# A minibinder against a RimJ/RimL family acetyltransferase

The target is a protein N-acetyltransferase of the RimJ/RimL family from Bacteroidota, possibly a single domain of it. Its site combines a largely hydrophobic surface of strands and loops with a neighbouring acidic helix.

Target sequence: MNPPKRLVYLKPSKEDFDRFYEIHSDPETNLFNPNGAMNEAKAEQSYATLLDHWDKYSFGTWCISEKANPAYVIGFGGLDHRPYGTELKLNLGYRFDKKFWGKGYATELANHVIDHGFSELGKKEIFAIVRPNHLASIKVLEKCNMKLIDELNDVPNKKNSLIYQIHKAAYIIEKQ

Starting binder, 79 residues: SEEEEDAEIERRYLKALEELKEEGKLSAKAAKDVKRALKTKSGKYGMKHLARYAKAEGLTEDEYREGAQSYVLFLARLQ

Structure prediction before any mutation:
Amino acid sequence: MNPPKRLVYLKPSKEDFDRFYEIHSDPETNLFNPNGAMNEAKAEQSYATLLDHWDKYSFGTWCISEKANPAYVIGFGGLDHRPYGTELKLNLGYRFDKKFWGKGYATELANHVIDHGFSELGKKEIFAIVRPNHLASIKVLEKCNMKLIDELNDVPNKKNSLIYQIHKAAYIIEKQ
Amino acid sequence: SEEEEDAEIERRYLKALEELKEEGKLSAKAAKDVKRALKTKSGKYGMKHLARYAKAEGLTEDEYREGAQSYVLFLARLQ
């Protein structure tokens, strides 16, 4: 499927930290994050890791804006190498400003990033991890044809997180 | 220089603001509110982000002008 492209992407730099912090410190955008909203110190550490990933791998998390209003960053999302327990996996993740929820943007980003990973970066599989009560995020992953393949006991005294995956081979077949 | 680039970026937005006023798409009150918003830290960030995006993507002058106008109208709605 080729829906109209409504999002545009720019590699983040040091100038984008304040917007990153604004989005990631909002309690509503972190309702399902077991660690809660980020304080400034955590946001600084997370953002440094985000920039370092770009430096090391030449891909990572993008600044995301609407094509109709590129000046205003509405979210961050992309692919990053991340431990799932003891194993490093290529992770799909994103966070959007709450003012832009309900517009299908998470699905558009996820599809864009999956296509980028398989078609341009030569990756063979992509993973996502989601809390079982985050139904909207699960729907996004399902719309992108990711499949539930495992669970991870990564949040003490809570239900396991769900691990979703998509293989390049399945992606190529469906894109035809 | 950075100061010269910032001044040029700001001129683009002030021009976009005046164009929208002349076209009747922005009231005099809204224009004053947006002009104030553009001078804030977040307003300046948005102006510079469009400039970085325009350079990275090779936007035409018309595309850049449209982006600047879109941001002005967006800021007006936030006020």

The binder's helix 3 runs from the target's acidic Glu15, Asp16 and Asp18 across Val8, Leu10, Cys63 and Val73. Helix 4 meets the target loop around Pro70 and Ala71. Nothing here is measured: the structures are models, and every statement about binding comes from a computed assessment of the interface. Each step edits the best design so far, called the reference, and is compared with it.

## Helix 3 and the acidic patch

Tyr45→Lys is predicted to weaken binding greatly. In the reference, the binder's Tyr45 hydrogen-bonds to target Asp16 and lies against Asp16, Arg19 and Val73. The lysine variant cannot be placed reliably, which suggests that a positive charge near the acids is no substitute for the tyrosine.

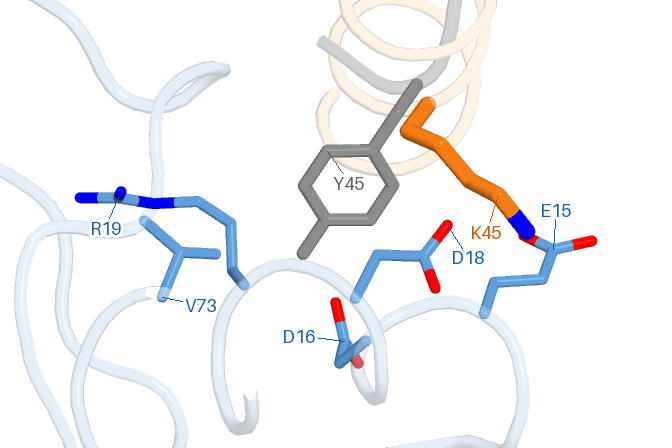
Tyr45→Lys near target Asp16, Arg19 and Val73, with the old side chain in gray, the new in orange and target residues in blue. Here and below, any dashes link polar atoms that lie close in one sampled model; the text counts only contacts that most of the models share.

With Tyr45→Phe, predicted affinity is also far lower, and the binding mode is again uncertain. Phenylalanine keeps the ring and lacks only the hydroxyl, so the hydrogen bond to target Asp16 probably matters.

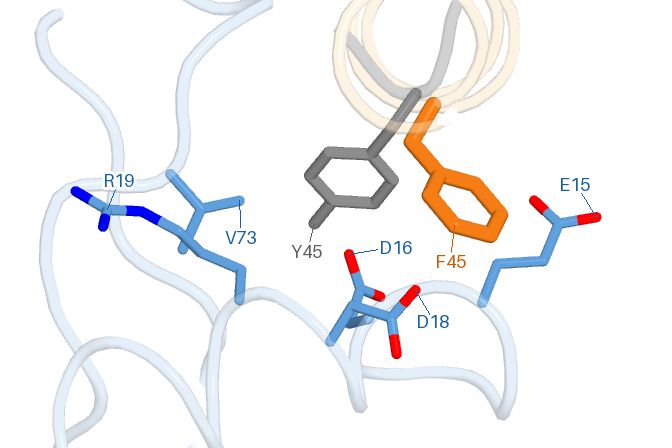
Tyr45→Phe beside target Asp16, Arg19 and Val73.

Gly46→Ala + His49→Tyr gives a much poorer predicted binder. Ala46, like the glycine, only grazes target Ala71. Tyr49 keeps the histidine's contacts with target Leu10, Cys63 and Val73 but trades Ala71 for Pro70. Elsewhere, the binder's Arg52 gains target Leu10 and the Lys11 backbone, but Tyr45 loses Arg19 and Val73, Tyr53 loses Pro70, and Glu2 approaches the like-charged Glu15. The helix may sit less well, though neither edit can be blamed alone.

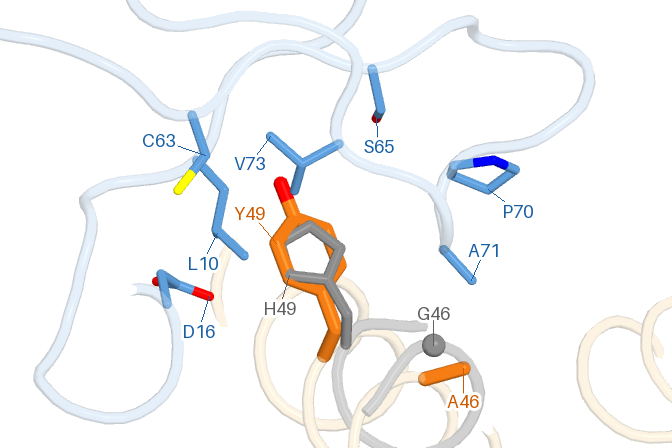
Gly46→Ala + His49→Tyr among target Leu10, Cys63, Pro70, Ala71 and Val73.

Arg52→Trp is expected to reduce affinity sharply. The arginine rests against target Glu15 and forms a salt bridge with Asp16, which a bulky, neutral ring cannot do. No dependable model of the complex emerges.

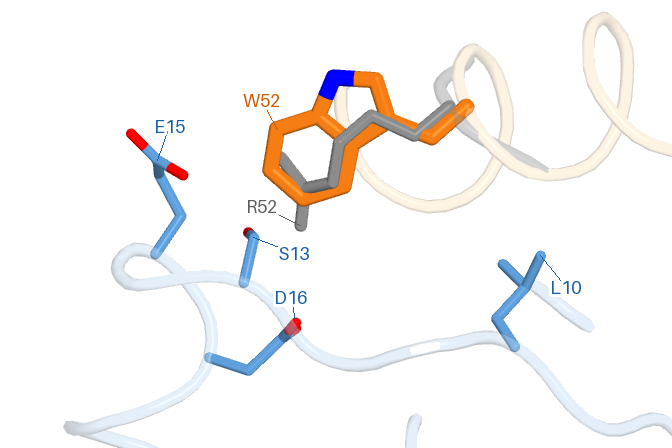
Arg52→Trp near target Leu10, Ser13, Glu15 and Asp16.

Tyr13→Arg + Tyr45→Asp is expected to hurt badly. Position 13, in helix 1, goes from brushing target Ala71 to making no lasting contact. Asp45 gives up the tyrosine's interactions and puts a negative charge near target Asp18, although the binder's Arg52 again reaches Leu10 and the Lys11 backbone. Given the earlier edits at position 45, the aspartate is the likelier cause.

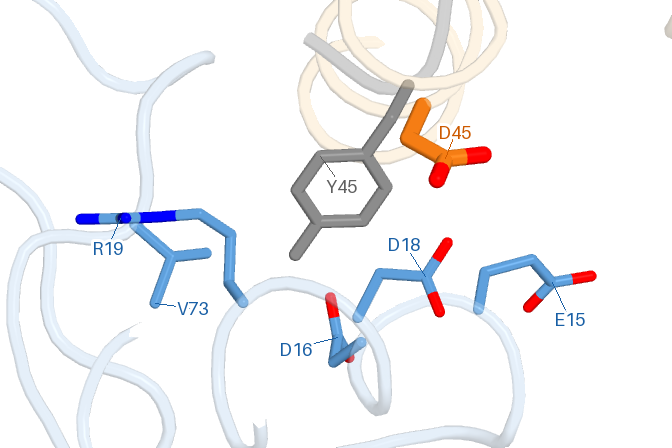
Tyr45→Asp facing target Glu15, Asp16, Asp18 and Arg19.

## The hydrophobic surface and adjoining loop

For Ser42→Ala + Ala56→Val + Ser70→Gly, predicted affinity is lower. Position 42 stays clear of the target, Val56 now packs against target Leu10, and Gly70 in helix 4 loses the serine's hydrogen bond to the target's Ala68 backbone. The binder also gains a His49 hydrogen bond to target Asp16, along with packing of Tyr53 on Leu10 and Phe74 on Asn69. Glycine may destabilize the helix, but the contacts do not identify a cause.

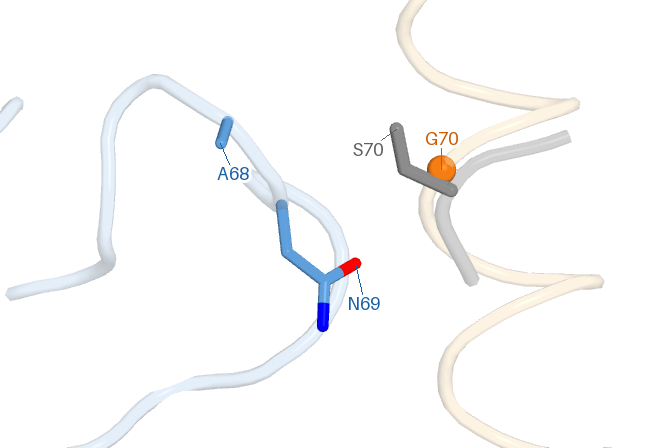
Ser70→Gly beside target Ala68 and Asn69.

His49→Lys makes a far poorer predicted binder. Lysine retains the contacts with target Leu10, Cys63, Ala71 and Val73 and adds a salt bridge to Asp16, while the binder's Tyr45 loses Val73. A flexible, charged chain plausibly suits this nonpolar surface less well than a ring, despite the new ion pair.

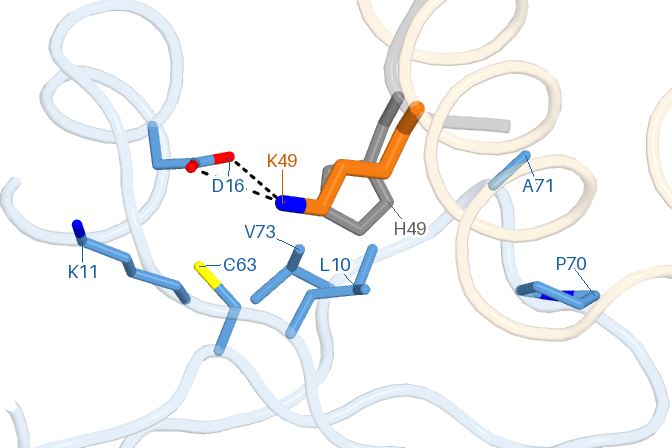
His49→Lys among target Leu10, Asp16, Cys63, Ala71 and Val73.

Gly46→Ala + Lys55→Arg + Gly67→Ala is predicted to strengthen binding, and this design becomes the reference. Where the glycines hardly reached the target, Ala46 now packs against its Ala71 and Ala67 against its Pro70. The binder's Phe74 also gains target Phe100, while position 55 makes no stable contact before or after. The added methyl groups may fill small gaps and stiffen the helices, but no edit is tested alone.

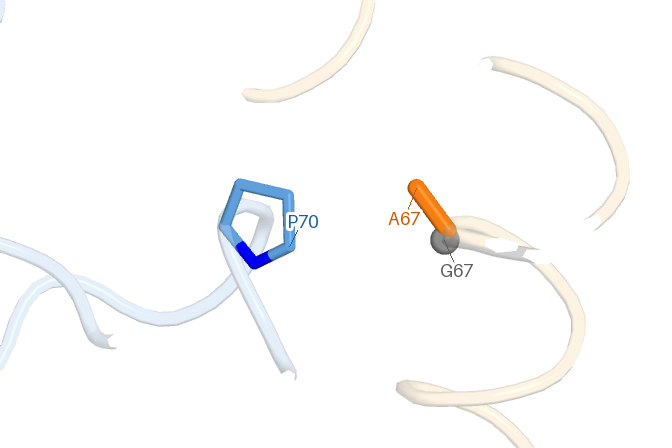
Gly67→Ala next to target Pro70.

On this reference, His49→Tyr is expected to enhance affinity and is carried forward. The larger ring keeps target Leu10, Cys63, Ala71 and Val73 and extends to Pro70, although the binder's Phe74 loses Phe100. Fuller coverage of the nonpolar surface may explain the gain. Yet Ala46 and Tyr49 together were strongly unfavorable in the starting design, so their value appears to depend on Arg55, Ala67 or both.

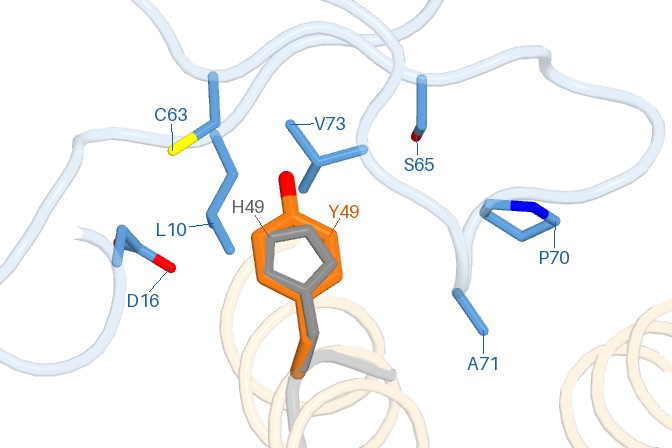
His49→Tyr among target Leu10, Cys63, Pro70, Ala71 and Val73.

## The polar rim and periphery

Arg52→Phe lowers predicted affinity steeply and leaves the binder's placement uncertain. In the current reference, the arginine packs against target Leu10, hydrogen-bonds to Ser13 and the Lys11 backbone, and forms salt bridges with Glu15 and Asp16. Like tryptophan, phenylalanine probably cannot satisfy this cluster of acids and hydrogen-bond acceptors.

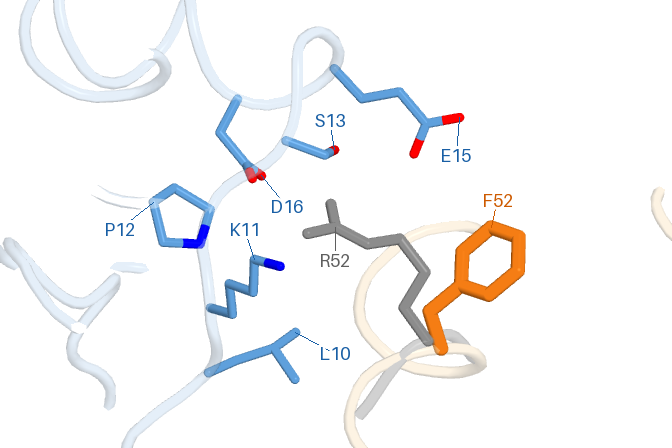
Arg52→Phe laid onto the earlier design's pose, near target Lys11, Ser13, Glu15 and Asp16.

Tyr13→Phe + Ser42→Glu yields a better predicted binder and becomes the reference. Neither new residue touches the target consistently, and the faint contact of position 13 with target Ala71 disappears. The contacts do not explain the gain.

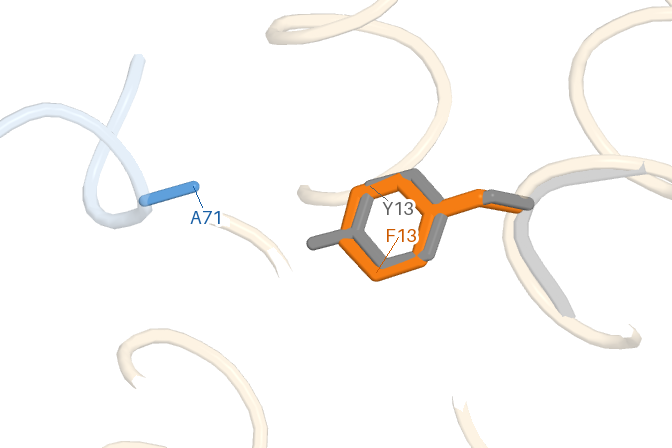
Tyr13→Phe with target Ala71.

Ser70→Ala leaves predicted affinity essentially unchanged, so the serine stays. Alanine loses the hydrogen bond to the target's Ala68 backbone and only skims Ala68 and Asn69. That bond thus seems dispensable, and its loss is unlikely by itself to explain the earlier result with Gly70.

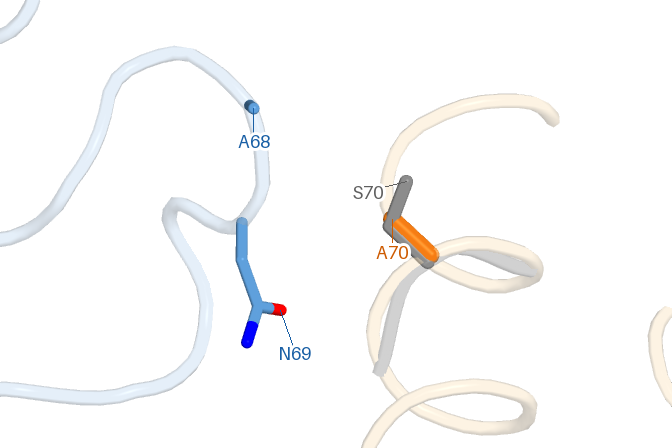
Ser70→Ala beside target Ala68 and Asn69.

## Aromatic residues of helices 3 and 4

Tyr53→Phe makes little difference to predicted binding and is not adopted. The ring still lies against target Val8 and Pro70 and now also reaches Leu10. Unlike at position 45, the hydroxyl appears unnecessary, as expected for a nonpolar contact.

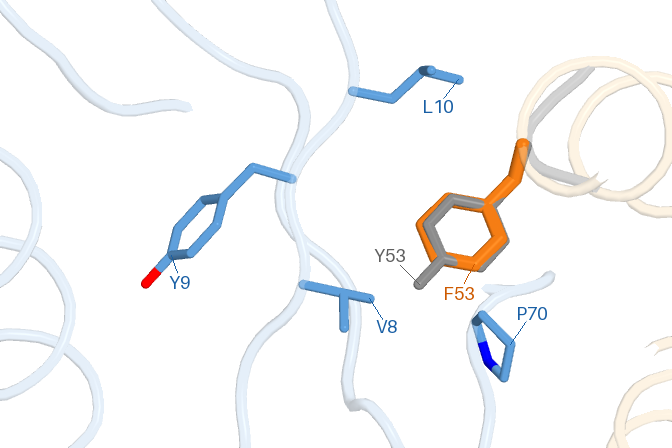
Tyr53→Phe among target Val8, Leu10 and Pro70.

Tyr53→Phe + Glu57→Asp + Tyr71→Arg is predicted to weaken binding severely, with no trustworthy model of the complex. Since Phe53 alone is neutral, suspicion falls on the other edits. The binder's Glu57 only brushes target Tyr9, whereas its Tyr71 packs against target Ala71 and Tyr72 and makes a backbone hydrogen bond to Asn69. Replacing that ring with a charged chain is the more plausible cause, though it is not isolated.

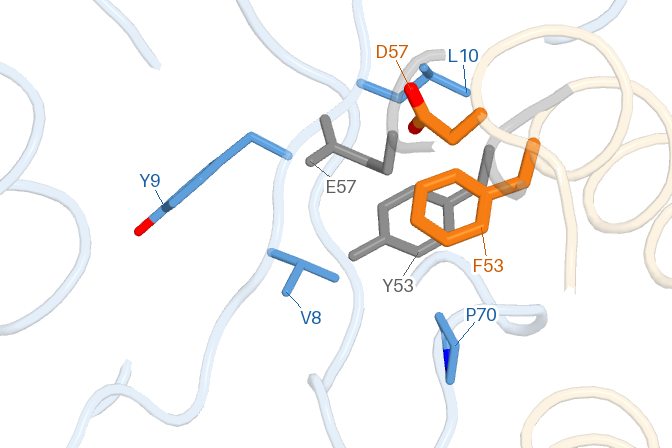
Tyr53→Phe + Glu57→Asp laid onto the earlier design's pose, near target Val8, Tyr9, Leu10 and Pro70.

Tyr49→Leu + Phe74→Met is expected to reduce affinity greatly. Leu49 keeps target Ala71 and Val73 and gains Tyr72 but loses Leu10 and Cys63, while Met74 moves from target Tyr72 to Asn69. The binder's Tyr45 also loses target Arg19 and Val73, Ala46 loses Ala71, and Glu2 nears Glu15. Together the edits seem to shift the interface, suggesting that hydrophobicity without the right shape is insufficient.

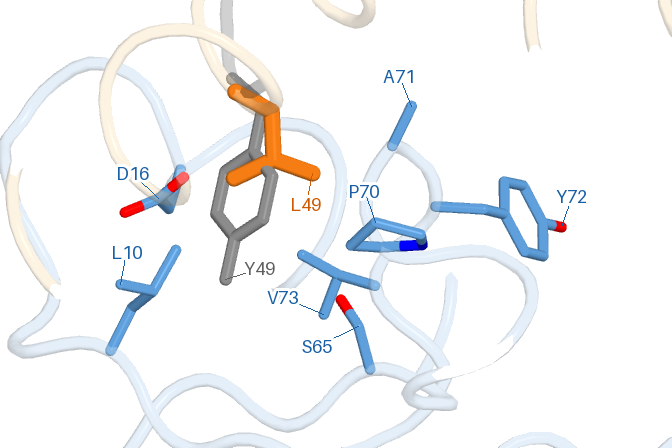
Tyr49→Leu among target Leu10, Pro70, Ala71, Tyr72 and Val73.

## The resulting complex

The best design carries Tyr13→Phe + Ser42→Glu + Gly46→Ala + His49→Tyr + Lys55→Arg + Gly67→Ala. Its predicted affinity is far higher than that of the starting binder, and its interface is modelled with confidence.

Final binder: SEEEEDAEIERRFLKALEELKEEGKLSAKAAKDVKRALKTKEGKYAMKYLARYARAEGLTEDEYREAAQSYVLFLARLQ

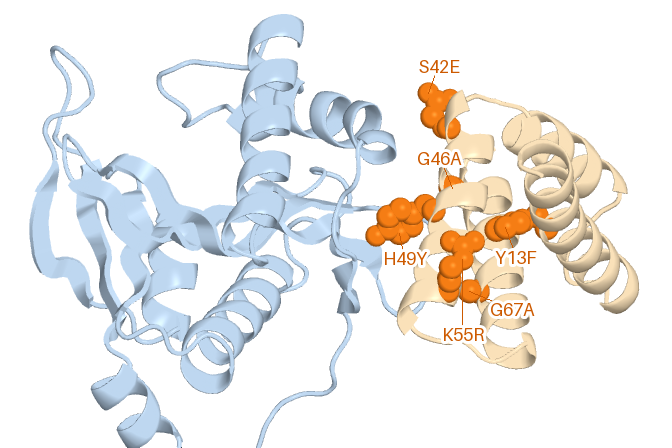
The whole final complex, with the target in pale blue, the binder in pale orange and side chains that differ from the start as orange spheres.

## What the target wants

At the acidic patch, the predictions favor a binder with tyrosine at position 45, supplying both a ring and a hydroxyl for target Asp16, and arginine at 52 for Asp16 and the adjacent loop. The binder's Lys41 pairs with target Asp18 but is never varied.

On the nonpolar surface, they favor tyrosine at binder position 49, over target Leu10, Cys63 and Val73, in a design that also has Ala46, Arg55 and Ala67. Position 53 accepts tyrosine or phenylalanine, and position 70 serine or alanine. The binder's Leu50, Tyr71 and Phe74 cover the target loop from Pro70 to Tyr72 and are reasonable to keep, though none is tested alone.

The predictions disfavor charged residues or phenylalanine at binder position 45, aromatic rings at 52 and lysine at 49. A new contact is a poor bargain when it comes with Tyr45 slipping off target Val73, which recurs in designs with much lower predicted affinity.